Designing a minibinder against a methyltransferase type 11 domain

The target is a methyltransferase type 11 domain-containing protein from the Microgenomates group, possibly just one domain of it. Its site combines a helical stretch with a nearby loop, and the binder is a 65-residue minibinder with two helices. Every structure and binding outcome here is a computed prediction, with no assay behind it.

Target sequence: MALANITSVYRARLITSIYNKWIKGGEYVLDVGCGTGIVGYELQKNIKIKVHGCDIDKYLIVPIPFTKMNQVDKLPFENNTFNMVMFSDVLHHVEYENQEKLIMESLRVAKVVLLFELRPTPIGKLFDYLINKIHNPRMSIPFTYRTESEWKILFKKMRLKWEIEDVPTPRWYPFSHVAFKLTKKLVKF

Starting binder: DDDDDDDDDDDEEREELRKLVEEAMKAAYEVIKEELSDGDPDNDVDIAFYVLVFIVAIALLYRLQ

Modelled complex:
């Protein structure tokens, strides 16, 4: 528990350094798969955004607004409720077919999706597995990784535009991340 | 409708974990080699981390036999 909290704060610092390029301040942002809420809570402080968390169950340990998801592939919000949706290390624990559905749902409730995702390096995958096994020893959760190229293939299939940023980390940090900003392609005329 | 399939799922998960641990061990070894050939003493923390990963991976492979 304490280890997961420490890594979430460090992750929030990494995310802050990248998302400052894409977030101006004042945006209403949905944090899908918010977990403990630490990432979203830290981003509220660092970037001056308003975060609303959602997840299939409530695991929050910080004071952010929360809505429970009743289905893994649907968001219980009206069209265009948020300025942005963010996924922070979530989609690699969502079945592949639901990853696409959830990104499309996110583009219904907002115009921009921010994706902070694990590159599937062997050491990163091992740490991801071990951390989740400690927290969920009885439950099987998916480990559904995509490489940077596989993400781009999916976004092209979905007719999305993307911007991409590498996430620099010390070599002793076990996780390597990539960040994407996703929008729908504009229809010419 | 047959509940006996649980054993097959455990074996597949165990094999997938073994493969992942082997891949992680190899990746750690390659980083250790690269950092040692560089000779930069500022790399000592990095080397120590990856040596730890290597040792943990060996222990996991032993338990997964």
């Amino acid at each position: 528990m304490a280890l997961a909290n420490i890594t979430s704060v460090y992750r929030a610092r990494l995310i802050t350094s990248i998302y400052n390029k894409w977030i101006k301040g004042g945006e209403y942002v949905l944090d899908v798969g918010c977990g403990t809420g630490i990432v979203g809570y830290e981003l509220q402080k660092n970037i001056k955004i308003k975060v609303h968390g959602c997840d299939i169950d409530k695991y929050l340990i910080v004071p952010i607004p929360f809505t429970k998801m009743n289905q893994v592939d649907k968001l219980p919000f009206e069209n265009n409720t948020f300025n942005m949706v963010m996924f922070s290390d979530v989609l690699h624990h969502v079945e592949y077919e639901n990853q696409e559905k959830l990104i499309m749902e996110s583009l219904r409730v907002a115009k921009v999706v921010l994706l902070f995702e694990l590159r599937p390096t062997p050491i990163g995958k091992l740490f991801d597995y071990l951390i989740n096994k400690i927290h969920n020893p009885r439950m099987s959760i998916p480990f559904t990784y995509r490489t940077e190229s596989e993400w781009k293939i999916l976004f092209k299939k979905m007719r999305l535009k993307w911007e991409i940023e590498d996430v620099p980390t010390p070599r002793w940090y076990p996780f390597s991340h990539v960040a994407f900003k996703l929008t729908k392609k504009l229809v010419k005329f | 409708d047959d509940d006996d399939d649980d054993d097959d799922d455990d074996d597949e998960e165990r094999e997938e974990l073994r493969k992942l641990v082997e891949e992680a061990m190899k990746a750690a070894y390659e980083v250790i080699k690269e950092e040692l050939s560089d000779g930069d003493p500022d790399n000592d923390v990095d080397i120590a981390f990856y040596v730890l990963v290597f040792i943990v991976a060996i222990a996991l492979l032993y338990r997964l036999q």

Residues numbered above 100 are the target's, and the rest are the binder's. The helical part of the site runs from P122 to K133, and the loop supplies R171, W172 and P174. Each trial edits the running best, initially the starting binder.

Q: In the binder's first helix, E23 rests on P122 and A27 on I123. In its second, F49 lies against F127, W172 and P174, while Y50 meets I123 and R171, hydrogen-bonding to the latter's backbone. Does the E23→W/A27→G/F49→Y/Y50→W variant retain less predicted affinity than the running best?

A: Yes, it retains less, and no reliable pose emerges. Tryptophans may crowd the interface and glycine may loosen the helix, but the edits cannot be judged separately.

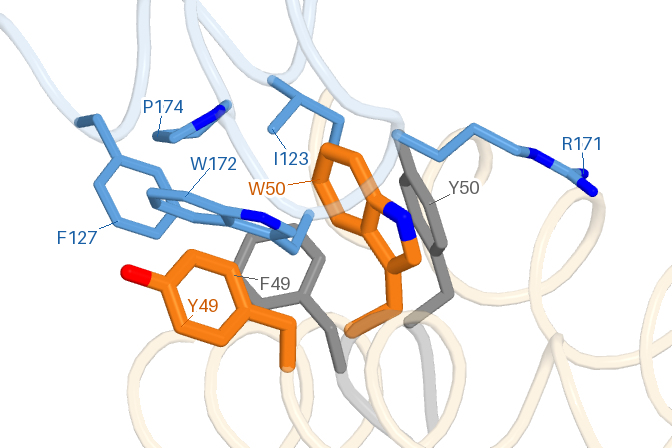
Y50→W and F49→Y beside I123, F127, R171, W172 and P174, with old side chains gray, new ones orange and target residues blue. The close-ups each come from a single predicted structure, whose polar contacts are dashed; only those that persist from model to model count as bonds in the text.

Q: L20, in the first helix, nestles against P122, K125 and L126. What happens to predicted binding with L20→Q?

A: It gets weaker, and the binder's placement becomes uncertain. Leucine probably suits the nonpolar surface of proline, leucine and the lysine stem, where a polar amide is costly to bury.

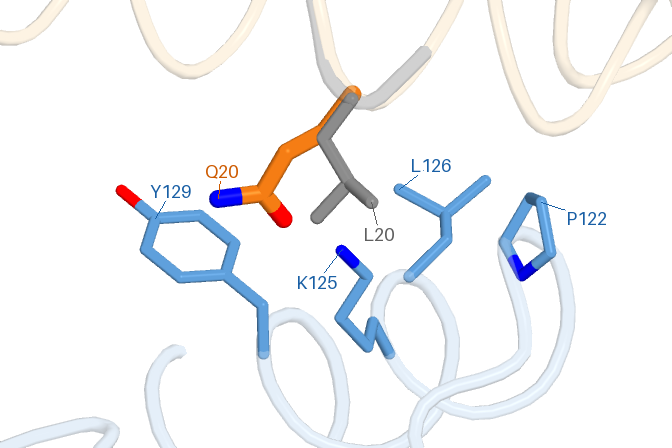
L20→Q with target P122, K125, L126 and Y129.

Q: D46, in the second helix, only grazes R171 and W172. Claim: the D46→S variant and the running best are predicted to bind about equally. True or false?

A: False; the variant is predicted to bind better and becomes the running best. S46 settles against R171 and N43 gains a hydrogen bond to it, although E34 loses its salt bridge there. The smaller serine may let the loop sit more comfortably.

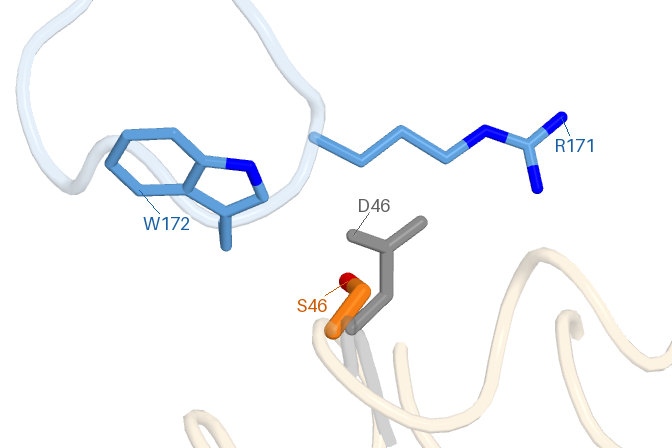
D46→S with target R171 and W172.

Q: L20 now lies on K125 and L126, and L60, late in the second helix, brushes L130. Hypothetically, would L20→K/L60→M make binding worse or better?

A: Far worse, by prediction, with no dependable pose. Lysine brings positive charge to a nonpolar patch beside K125, a plausible cause, though methionine may contribute.

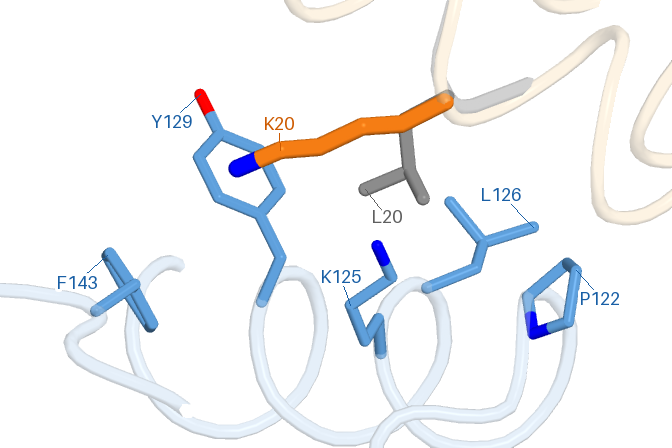
L20→K, laid onto the earlier pose, with target P122, K125, L126, Y129 and F143.

Q: F49 spans F127, W172 and P174. Would you expect F49→T to destabilise the complex?

A: Yes, the modelled complex is less stable. T49 keeps only W172. Phenylalanine's broad nonpolar ring apparently links the target's helix and loop across a gap too wide for threonine.

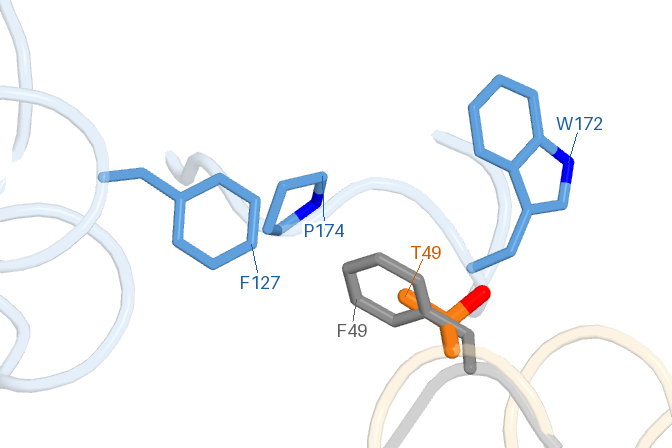
F49→T with target F127, W172 and P174.

Q: In the first helix, L17 leans on Y129, E23 meets P122 and A28 skims I123; Y50 still contacts I123 and R171. Does L17→V/E23→Y/A28→Y/Y50→I retain less predicted affinity than the running best?

A: Yes, far less, and its position is unresolved. The new tyrosines may be too bulky near P122 and I123, but the other edits could matter as much.

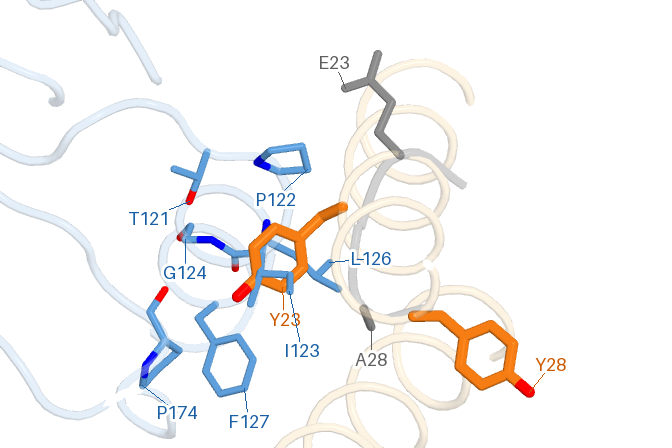
A28→Y and E23→Y, laid onto the earlier pose, near target P122, I123, L126 and F127.

Q: E35, in the first helix, forms a salt bridge with R171, and F49 holds its three ring-bearing partners. What happens to predicted binding with E35→R/F49→R?

A: It gets much weaker, leaving no trustworthy pose. One arginine could repel R171, and the other puts charge on a hydrophobic surface. Either might be enough.

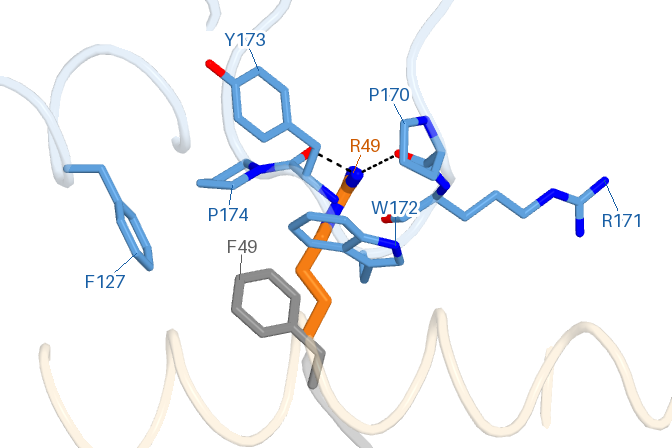
F49→R near target F127, R171, W172 and P174.

Q: D42, in the second helix, has no lasting target contact, while Y50 has its packing on I123 and R171 and its backbone hydrogen bond. Claim: D42→K/Y50→H and the running best are predicted to bind about equally. True or false?

A: False; the variant is predicted to bind far better, and both edits carry forward. K42 stays clear of the target, and H50 only brushes I123 and R171. Contacts do not explain the gain. A smaller ring might ease crowding, or lysine might steady this acidic binder, but neither edit is tested alone.

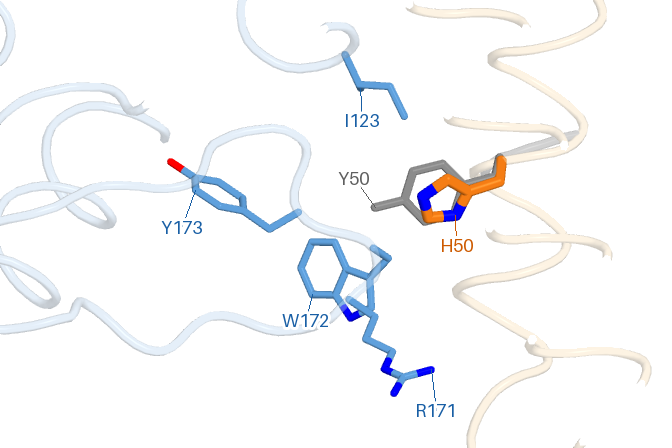
Y50→H with target I123, R171, W172 and Y173.

Q: L20 covers K125 and L126, E35 pairs with R171, N43 in the second helix lightly touches R171, and F49 sits on F127, W172 and P174. Hypothetically, would L20→K/E35→Q/N43→F/F49→K make binding worse or better?

A: The prediction is far worse, without a settled pose. Two hydrophobic anchors become charged and an acid facing R171 is neutralised, so several causes are plausible.

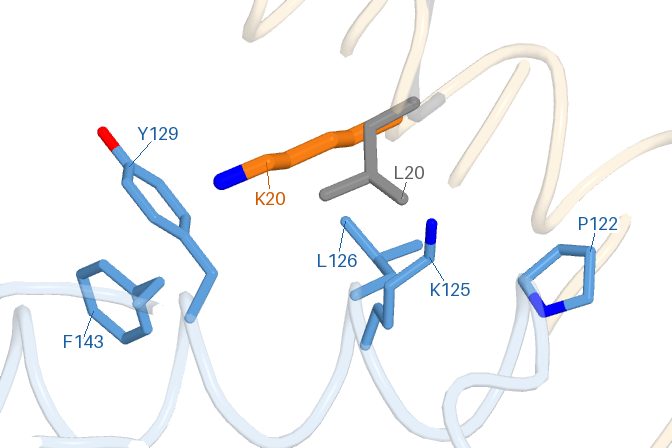
L20→K, laid onto the earlier pose, with target P122, K125, L126, Y129 and F143.

Q: L60 now makes just glancing contact with L126. Would you expect L60→A to destabilise the complex?

A: Yes, it is predicted to be less stable. A60 no longer reaches the target consistently. So faint a contact hardly explains the loss; leucine may also support the binder's own helix packing.

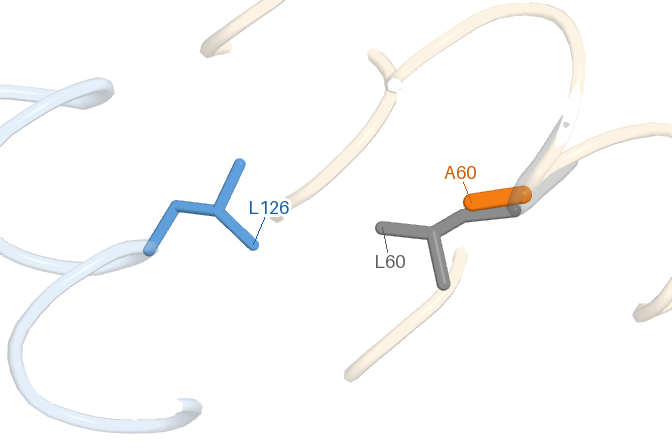
L60→A with target L126.

Q: L17 meets Y129, L20 meets K125 and L126, E23 meets P122, and V45 in the second helix rests on W172. Does L17→M/L20→F/E23→R/V45→A retain less predicted affinity than the running best?

A: Yes, much less, and it cannot be placed with confidence. Positions 17 and 20 stay hydrophobic, so shape may matter too, though the charge reversal at 23 or the shortened side chain at 45 could be responsible.

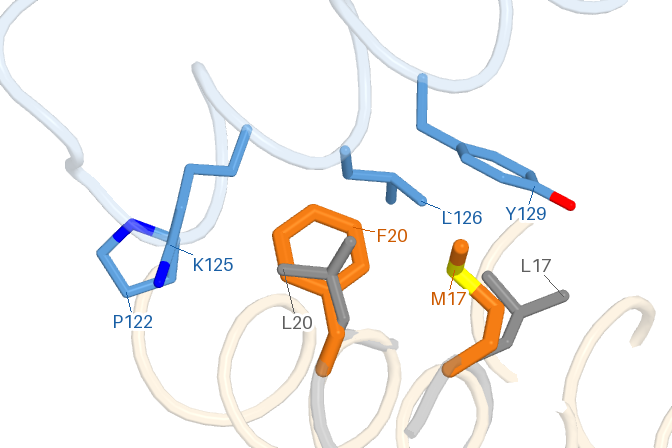
L20→F and L17→M, laid onto the earlier pose, with target P122, K125, L126 and Y129.

Q: Neither D5 nor V31, both in the first helix, keeps contact with the target. What happens to predicted binding with D5→F/V31→Q?

A: It is roughly unchanged, so the running best stands. F5 remains away from the target, Q31 grazes R171, and V53 picks up I123. These additions seem too marginal to matter.

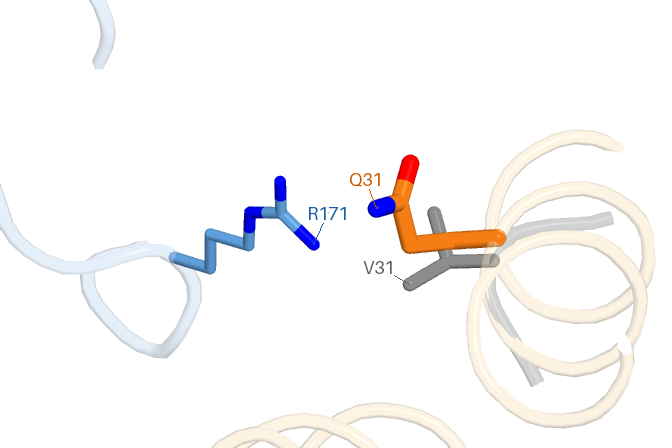
V31→Q with target R171.

Q: E16, in the first helix, has no regular partner on the target. Claim: the E16→H variant and the running best are predicted to bind about equally. True or false?

A: True, about equally, and the edit is not kept. H16 skims Y129, L20 trades L126 for Y129, and A24 loses P122. The modelled gains and losses may cancel.

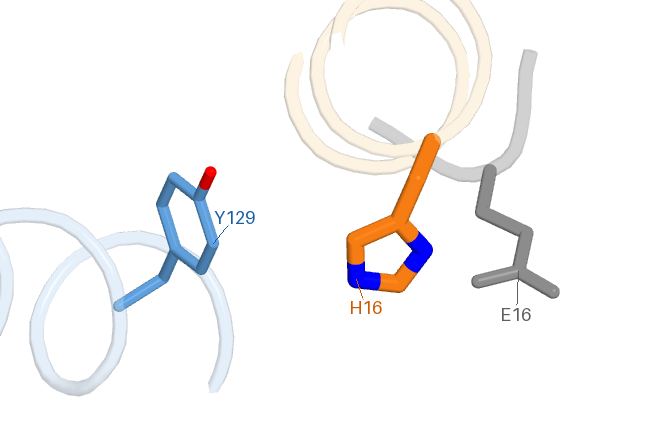
E16→H with target Y129.

Q: A24, in the first helix, tucks against P122, I123 and L126, while H50 lightly touches I123 and R171. Hypothetically, would A24→V/H50→Y make binding worse or better?

A: Far worse, as computed. V24 keeps all three partners, and Y50 regains its packing on I123 and its hydrogen bond to the R171 backbone. L20 gains P122 while A27 loses it. These contacts do not account for the drop. Valine may be too bulky, or histidine may suit position 50 better, as the earlier gain also suggests.

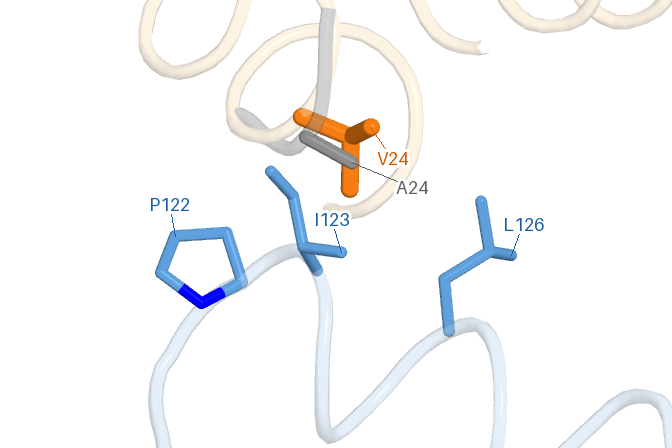
A24→V with target P122, I123 and L126.

Q: D6, V31 and D38 in the first helix and A57 in the second all lack steady target contacts. Would you expect D6→L/V31→Q/D38→E/A57→S to destabilise the complex?

A: No, the modelled complex is stabilised, and this becomes the running best. E38 forms a salt bridge with R171, Q31 brushes R171, S57 brushes L126, and L6 stays clear. S46 also gains W172, and V53 gains I123. Glutamate's extra reach is a tempting explanation, since V31→Q appeared in a neutral trial, but no edit is isolated.

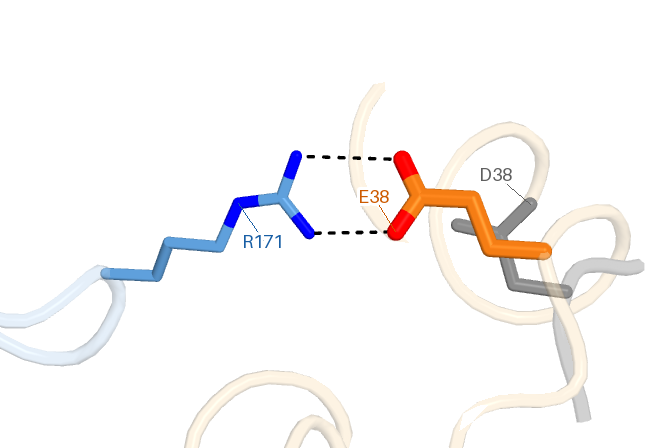
D38→E with target R171.

Q: L17 lies on Y129, L20 on K125, L126 and Y129, E23 on P122, and V53, in the second helix, on I123 and F127. Does L17→R/L20→I/E23→D/V53→N retain less predicted affinity than the running best?

A: Yes, far less, with no convincing pose. Arginine and asparagine replace nonpolar contacts while the other edits alter shape and reach, probably disrupting packing in several places.

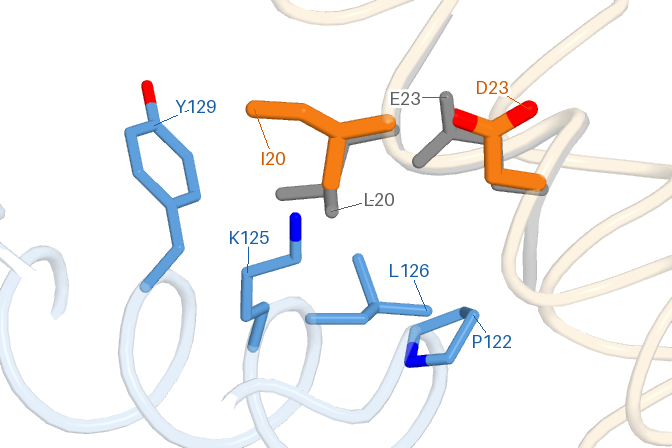
L20→I and E23→D, laid onto the earlier pose, with target P122, K125, L126 and Y129.

The overall best carries D6→L/V31→Q/D38→E/D42→K/D46→S/Y50→H/A57→S. It has a confidently modelled interface and is predicted to bind far better than the start.

Final binder: DDDDDLDDDDDEEREELRKLVEEAMKAAYEQIKEELSEGDPKNDVSIAFHVLVFIVSIALLYRLQ

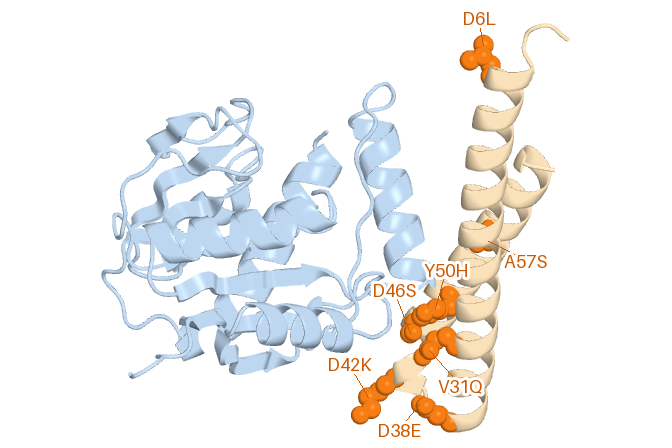
The final complex, with the target pale blue, the binder pale orange and side chains that differ from the start as orange spheres.

Against the target's helix, the predictions favor closely fitted nonpolar side chains: L17 on Y129, L20 across K125, L126 and Y129, small A24 and A27 by P122 and I123, and V53 on I123 and F127. E23 also rests on P122. F49 supplies the ring joining F127 to W172 and P174, with V45 alongside on W172. Single edits support keeping L20, F49 and the more peripheral L60; evidence for the others comes from contacts and grouped edits.

Around R171, the predictions favor acids and small polar groups: salt bridges from E34, E35 and E38, a hydrogen bond from N43, and serine at 46, which hydrogen-bonds to the backbone. Histidine appears preferable to tyrosine at 50, though it is never changed alone. The predictions argue against polar or charged replacements at 20 and 49 and, less certainly, against extra bulk near P122 and I123 or positive charge at 35, facing R171.